# Side-chain preferences at the interface between a nanobody and a DUF1330 protein

## The starting design

The starting design was a nanobody (VHH) modelled against a patch of strands and loops on a DUF1330 domain-containing protein from Pseudomonadota. All structures and effects on binding described here were computed, and are plausible estimates rather than measurements.

Target sequence: MSGYFIVRCEYFDEEEYRAYAKLAADAVKTFNGNFLVTGKGAQNQQESGCLPKTVVVKFNSYQDALSCYQSDLYKKALNFIEKSSDRDFVIVEGLD

Starting nanobody: QVQLQESGGGLVQPGGSLRLSCAASGSVFRSSFVGWYRQAPGKQREPVAISRLVSGPLYAEPVKGRFTISRDNAQNKVYLQMNSLKPEDTAVYYCWLRDFPTGEDSWGQGTQVTVSS

Computed backbone of the complex, before any changes:
């Protein structure tokens, strides 16, 4: 069963985000993740909700998604935005 | 367009307290990030405290445990309670709002806080 990062987010420091994004992309690539939605695309809020950006990453398995998030590289990435972000980050199992 | 008006700055001795207040115009306050930045002479503007929408507030490391941000969505106000003030806290404090979905930042005019004996 596939695994997904589903993230609603905002970032308050461009340089910290850039450092995070570089390492986060490397971790995703290491675990064979594929970005399906980035925070640069259009988002049209239809109902309640408050975070202006959405990111979706697909992994070959739910365990790969968990392992990516828990990896030392991803943890290192997260430190850059610890004090400059607001995120609702969930890892879910897909149907495929 | 959001307008922000700060109050509560002033001169205080080390160890003292001040409470900053910021009134925001408009109905988007509840769905916006709001907070406080400061700028000391010769330094860049830096975040002090941010009232987030999903997570709890963010605080800059030098102010943790001494400053408390609070938000009143009914009154469209954000507050900064500043306790145990130090000379290093001397700066102009700016109210900040980031509007959604536009992503536009709005800034107050700033209020001077001076901590000196």
């Amino acid at each position: 069963m596939s695994g997904y990062f589903i993230v609603r987010c905002e970032y308050f420091d461009e340089e910290e985000y850039r450092a995070y994004a570089k390492l986060a992309a490397d971790a995703v690539k290491t675990f064979n993740g594929n970005f399906l939605v980035t925070g640069k695309g259009a988002q049209n809020q239809q109902e309640s909700g408050c975070l202006p950006k959405t990111v979706v990453v697909k992994f070959n398995s739910y365990q790969d998604a968990l392992s990516c998030y828990q990896s030392d590289l991803y943890k290192k990435a997260l430190n850059f935005i610890e004090k400059s972000s607001d995120r609702d980050f969930v890892i879910v199992e897909g149907l495929d | 367009q959001v307008q922000l008006q700060e109050s509560g700055g002033g001169l205080v001795q080390p160890g003292g307290s001040l409470r900053l207040s910021c009134a925001a115009s408009g109905s988007v306050f509840r769905s916006s990030f709001v907070g406080w930045y400061r700028q000391a002479p010769g330094k860049q503007r830096e975040p002090v405290a941010i009232s987030r929408l999903v997570s709890g507030p963010l605080y800059a490391e030098p102010v943790k445990g001494r400053f408390t941000i609070s938000r009143d969505n009914a009154q469209n106000k954000v507050y900064l309670q500043m306790n145990s003030l130090k000379p290093e806290d001397t700066a102009v404090y700016y109210c900040w709002l980031r509007d959604f979905p536009t992503g536009e930042d709005s800034w107050g005019q700033g209020t001077q806080v001076t901590v000196s004996s």

Residues are numbered sequentially along each chain, without an antibody numbering scheme. The nanobody's CDR2 lay along target D86, hydrogen bonding to it through the backbones of L53, V54 and S55 and the side chain of S55. Target F12 was surrounded by binder F33 from CDR1, I50, R52 and L58 from CDR2, and W96 from CDR3. Further along CDR3, R98 bonded to the backbone of target Y11, and F100 rested on target P52. Framework residue E61 formed a salt bridge with target K83, although the like-charged binder K64 was also close.

Each design carried one mutation relative to the reference, meaning the best design up to that point.

## CDR2 and CDR3 around target D86, P52 and K83

The CDR2 mutation R52T was predicted to weaken binding. Arginine had lain against target F12 and D86 and hydrogen bonded to the backbone of target S85. Threonine was probably too short to do the same, although this design could not be placed reliably on the target.

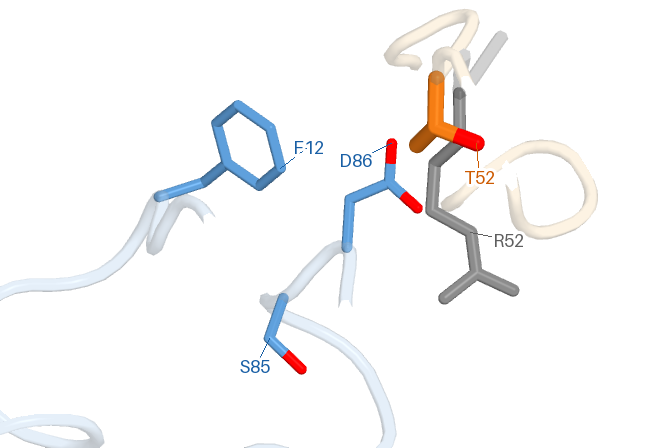
R52T, with the old side chain in gray, the new one in orange, and target F12, S85 and D86 in blue. Only one of the repeated predictions is pictured each time, with dashes for its possible hydrogen bonds; a bond that most other predictions lack is treated as absent in the text.

In CDR3, F100M ranked worse than the starting design. Phenylalanine had rested on target P52, and the methionine design gave no dependable pose. Aromatic rings stack well on proline, so a flexible chain may have been a poor substitute.

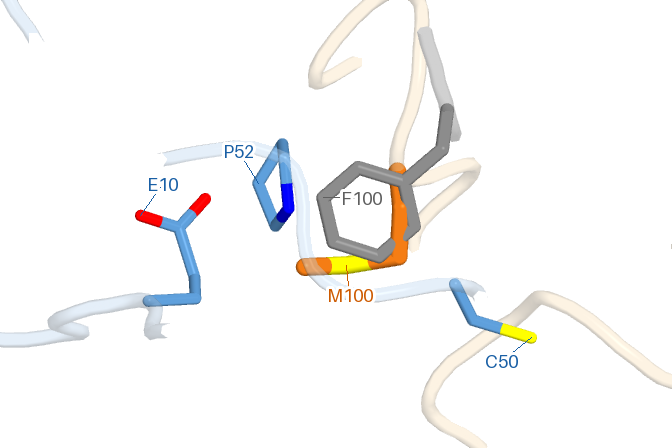
F100M beside target E10, C50 and P52.

With V54G, predicted affinity decreased sharply. This CDR2 valine had touched target L51 while its backbone bonded to target D86. The new arrangement was uncertain, but glycine presumably gave up the hydrophobic contact and loosened the loop.

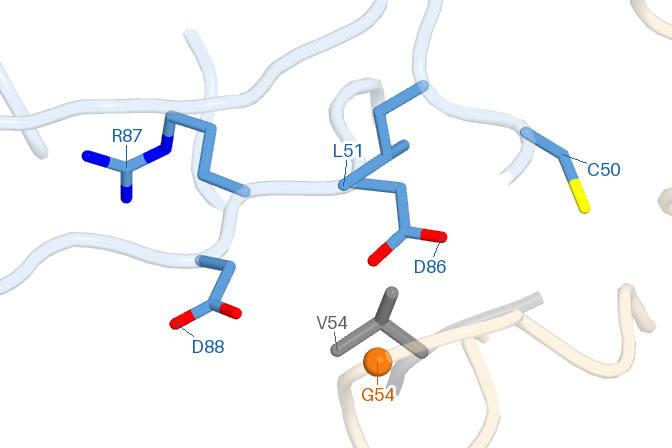
V54G near target C50, L51 and D86.

The F100Y design was expected to be a stronger binder and became the reference. Tyrosine kept the contact with target P52, extended to target C50 and Q45, and hydrogen bonded to Q45. Retaining the ring while adding a hydroxyl apparently suited this partly polar surface.

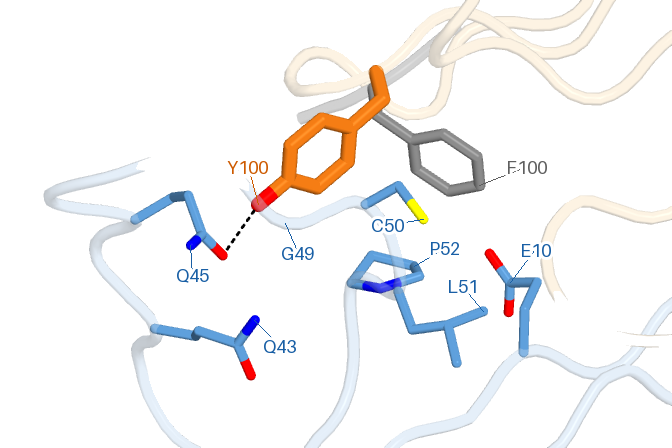
F100Y with target Q45, C50, L51 and P52.

Adding L58V in CDR2 increased predicted affinity, and it was carried forward with F100Y. Leucine had touched target F12, K83 and S84, whereas valine touched only K83. The lost contacts do not explain the gain, though a compact, β-branched residue may have fitted the local backbone better.

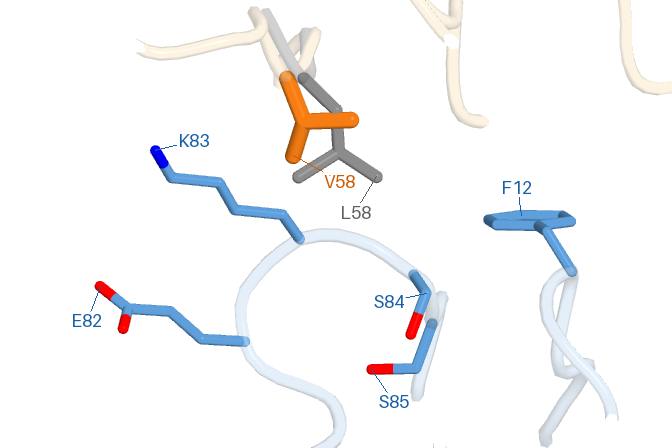
L58V near target F12, K83 and S84.

## CDR1 facing target F12

F33K made predicted binding far weaker. Phenylalanine had occupied the space among target E10, F12, L51 and D86, and no trustworthy pose emerged with lysine. Despite the nearby acidic groups, burying a long, charged side chain there was probably costly.

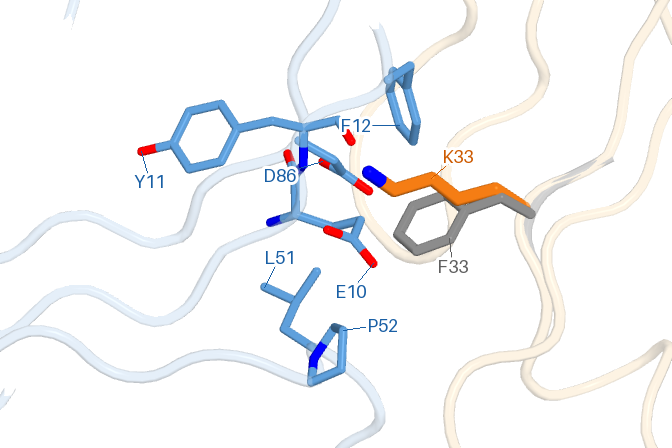
F33K laid onto the earlier design's pose, among target E10, F12, L51 and D86.

At the same position, F33A ranked far better and joined L58V and F100Y in the reference. Alanine touched only target F12, but its neighbours adjusted. Binder R98 came against F12, binder Y100 left target C50 and reached target E10, and the backbone of binder Y59 bonded to target K83. The bulky ring had probably been keeping other residues from settling onto the target.

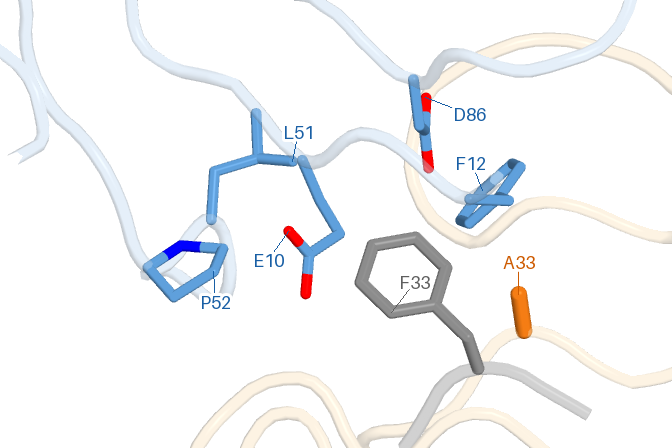
F33A among target E10, F12, L51 and D86.

## Along the target strands at D86 and E10

The CDR2 mutation S55R was predicted to weaken binding. Arginine kept the backbone hydrogen bond to target D86 but lost the one made by serine's hydroxyl. It lay against target D86 and R87, where repulsion from the positive R87 may have added to the cost.

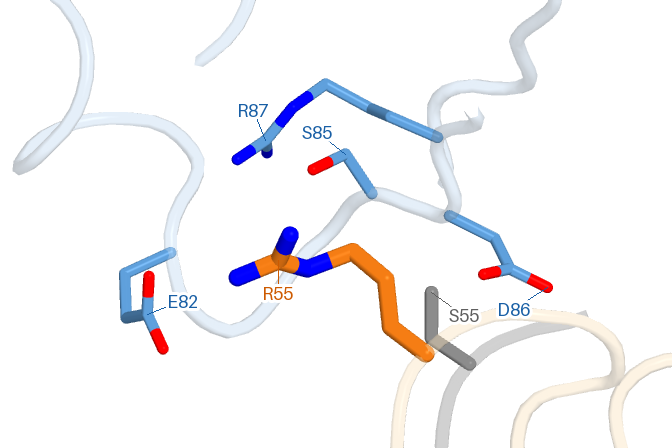
S55R beside target S85, D86 and R87.

S55I also ranked worse than the reference. The backbone bond to target D86 survived, but isoleucine made no side-chain contact to replace the hydroxyl's bond. Small gains elsewhere, including a bond from binder R52 to the backbone of target E82, evidently did not compensate.

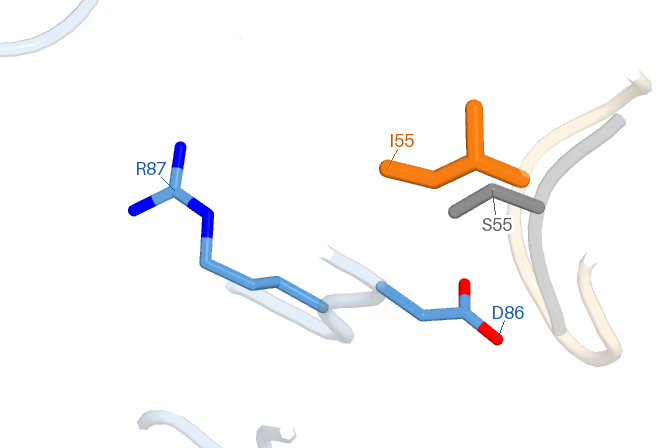
S55I beside target D86 and R87.

In CDR3, R98Y was expected to give a much weaker binder. Tyrosine preserved the contact with target F12 and the bond to the backbone of target Y11, but merely leaned on target E10, with which arginine had formed a salt bridge. Binder I50 also parted from target F12, and binder Y59 and E61 lost their links to target K83. The charge pair may therefore have helped to seat the wider interface.

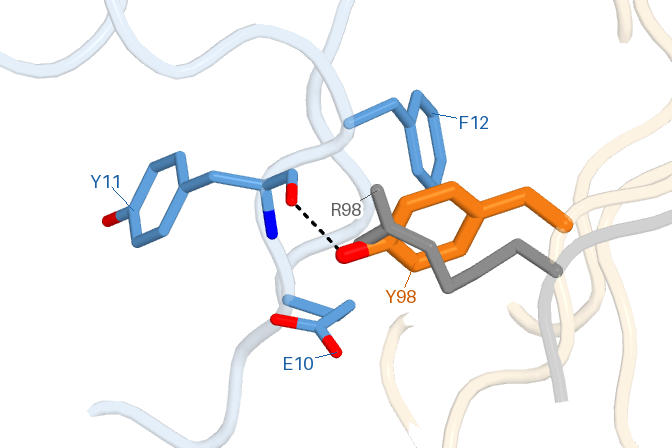
R98Y facing target E10, Y11 and F12.

S55L left predicted binding about the same, and serine was retained. Leucine kept the backbone bond to target D86 and, like arginine, lay against target D86 and R87, but without a positive charge. That packing plausibly offset the missing hydroxyl bond, which would explain why leucine fared better than either arginine or isoleucine.

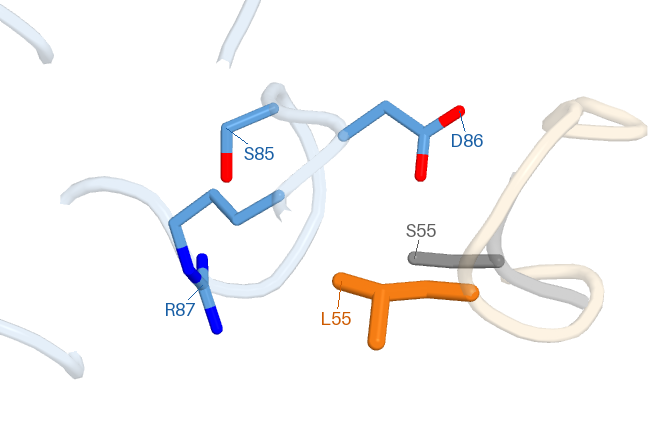
S55L beside target S85, D86 and R87.

## The surroundings of target F12 and K83

In CDR1, A33Y greatly decreased predicted affinity. Tyrosine touched target E10, F12 and D86 and even hydrogen bonded to D86. However, the contacts that binder Y59, R98 and Y100 had gained with alanine all disappeared. As with phenylalanine, a large residue here seemed to cost its neighbours more than it contributed.

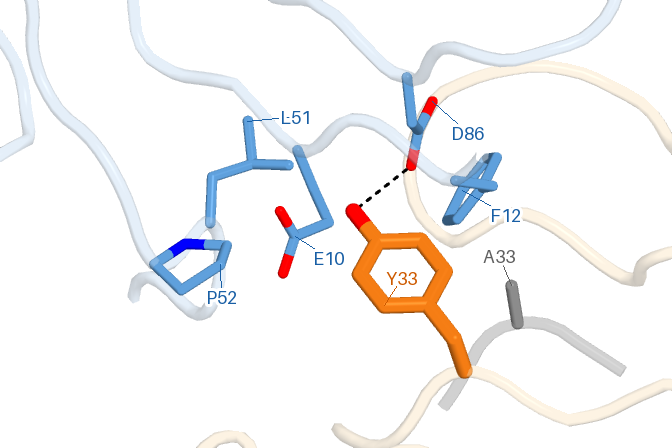
A33Y among target E10, F12, L51 and D86.

The CDR2 mutation Y59E ranked level with the reference and was not adopted. Glutamate made the same backbone hydrogen bond to target K83, and a new bond from binder S55 to the backbone of target R87 brought no clear benefit. The side chain probably mattered little because this position engaged through its main chain.

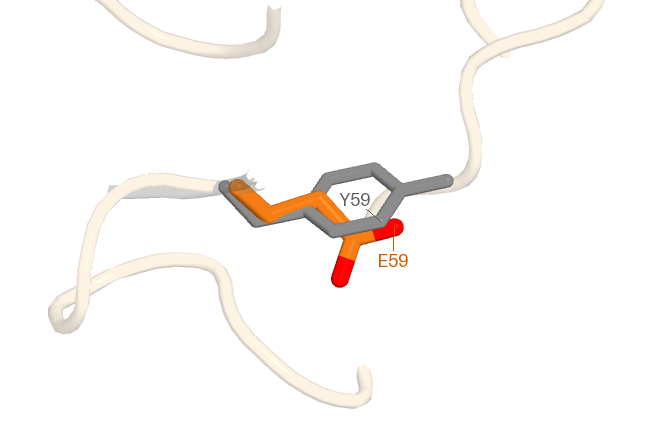
Y59E, with no target residue close enough to be drawn.

With I50W, also in CDR2, predicted binding was far weaker. Isoleucine had sat against target F12, whereas tryptophan only grazed target K83. The bonds from binder Y59 to target K83 and from binder R98 to target Y11 were lost as well. The large indole apparently could not fit beside F12 and disturbed the surrounding contacts.

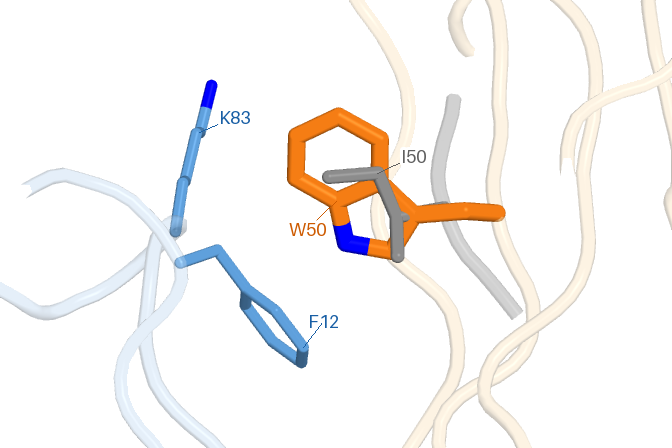
I50W near target F12 and K83.

## The target loop at L51 and P52

Y100V ranked far worse. In the reference, this CDR3 tyrosine touched target E10, F12, L51, P52 and D86, and its hydrogen bond now went to D86. It had thus taken over the surface once covered by binder F33. Valine reached only target E10 and P52 and had no hydroxyl, probably leaving that space poorly filled.

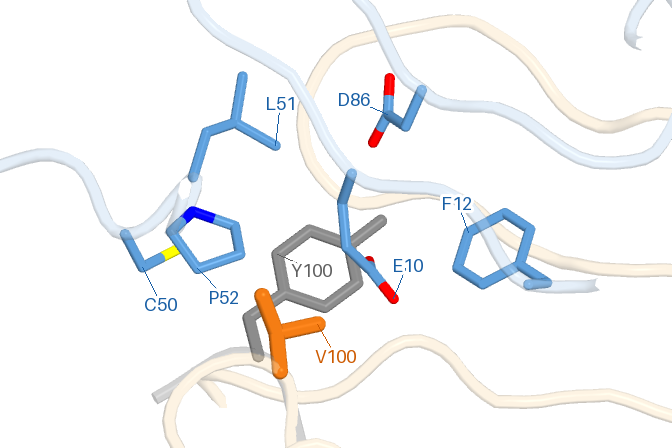
Y100V among target E10, F12, L51, P52 and D86.

In CDR2, V54R was predicted to weaken binding. Arginine kept the contact with target L51 and the backbone bond to target D86, while binder Y100 additionally touched target C50, so the contacts do not account for the decline. Taken with the glycine result, it suggested a preference for a compact hydrophobic residue.

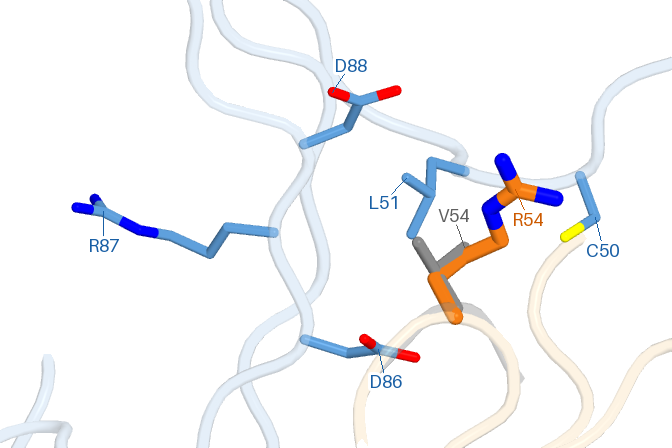
V54R near target L51, D86, R87 and D88.

## The interface as a whole

The best design combined F33A, L58V and F100Y. It ranked far better than the starting design, and its interface was predicted with confidence.

Its sequence: QVQLQESGGGLVQPGGSLRLSCAASGSVFRSSAVGWYRQAPGKQREPVAISRLVSGPVYAEPVKGRFTISRDNAQNKVYLQMNSLKPEDTAVYYCWLRDYPTGEDSWGQGTQVTVSS

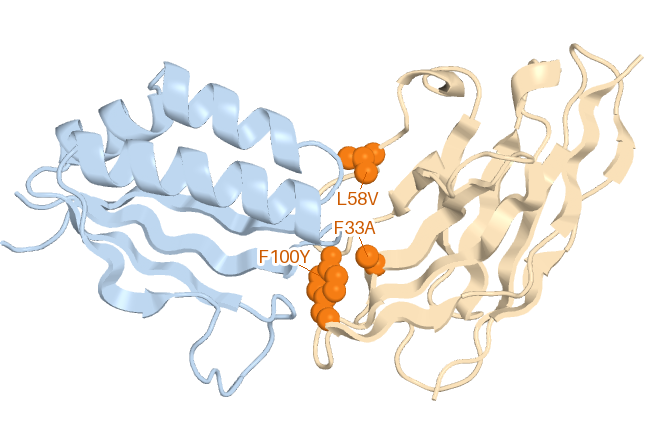
The whole final complex, with the target in pale blue, the binder in pale orange, and the side chains introduced by F33A, L58V and F100Y as orange spheres.

The predictions favored a binder that enclosed target F12, hydrogen bonded to target D86, and offered opposite charges to target E10 and K83. On the binder, this meant a small alanine at position 33 paired with tyrosine at 100, whose ring and hydroxyl could span the surface from target P52 to D86. They also favored arginine at 98 for its salt bridge, arginine at 52 for its reach, and modest aliphatic residues at 50, 54 and 58. Binder L53, E61 and W96 made contacts too, but were never varied.

Binder position 55 accepted serine or leucine, and position 59 accepted tyrosine or glutamate. The predictions disfavored bulk at 33 or 50, loss of the ring at 100, replacement of either arginine, glycine or arginine at 54, and isoleucine or arginine at 55. At positions 33 and 58, the preferred residue touched less of the target than the one it replaced, so a side chain was best judged by how the whole interface fitted around it.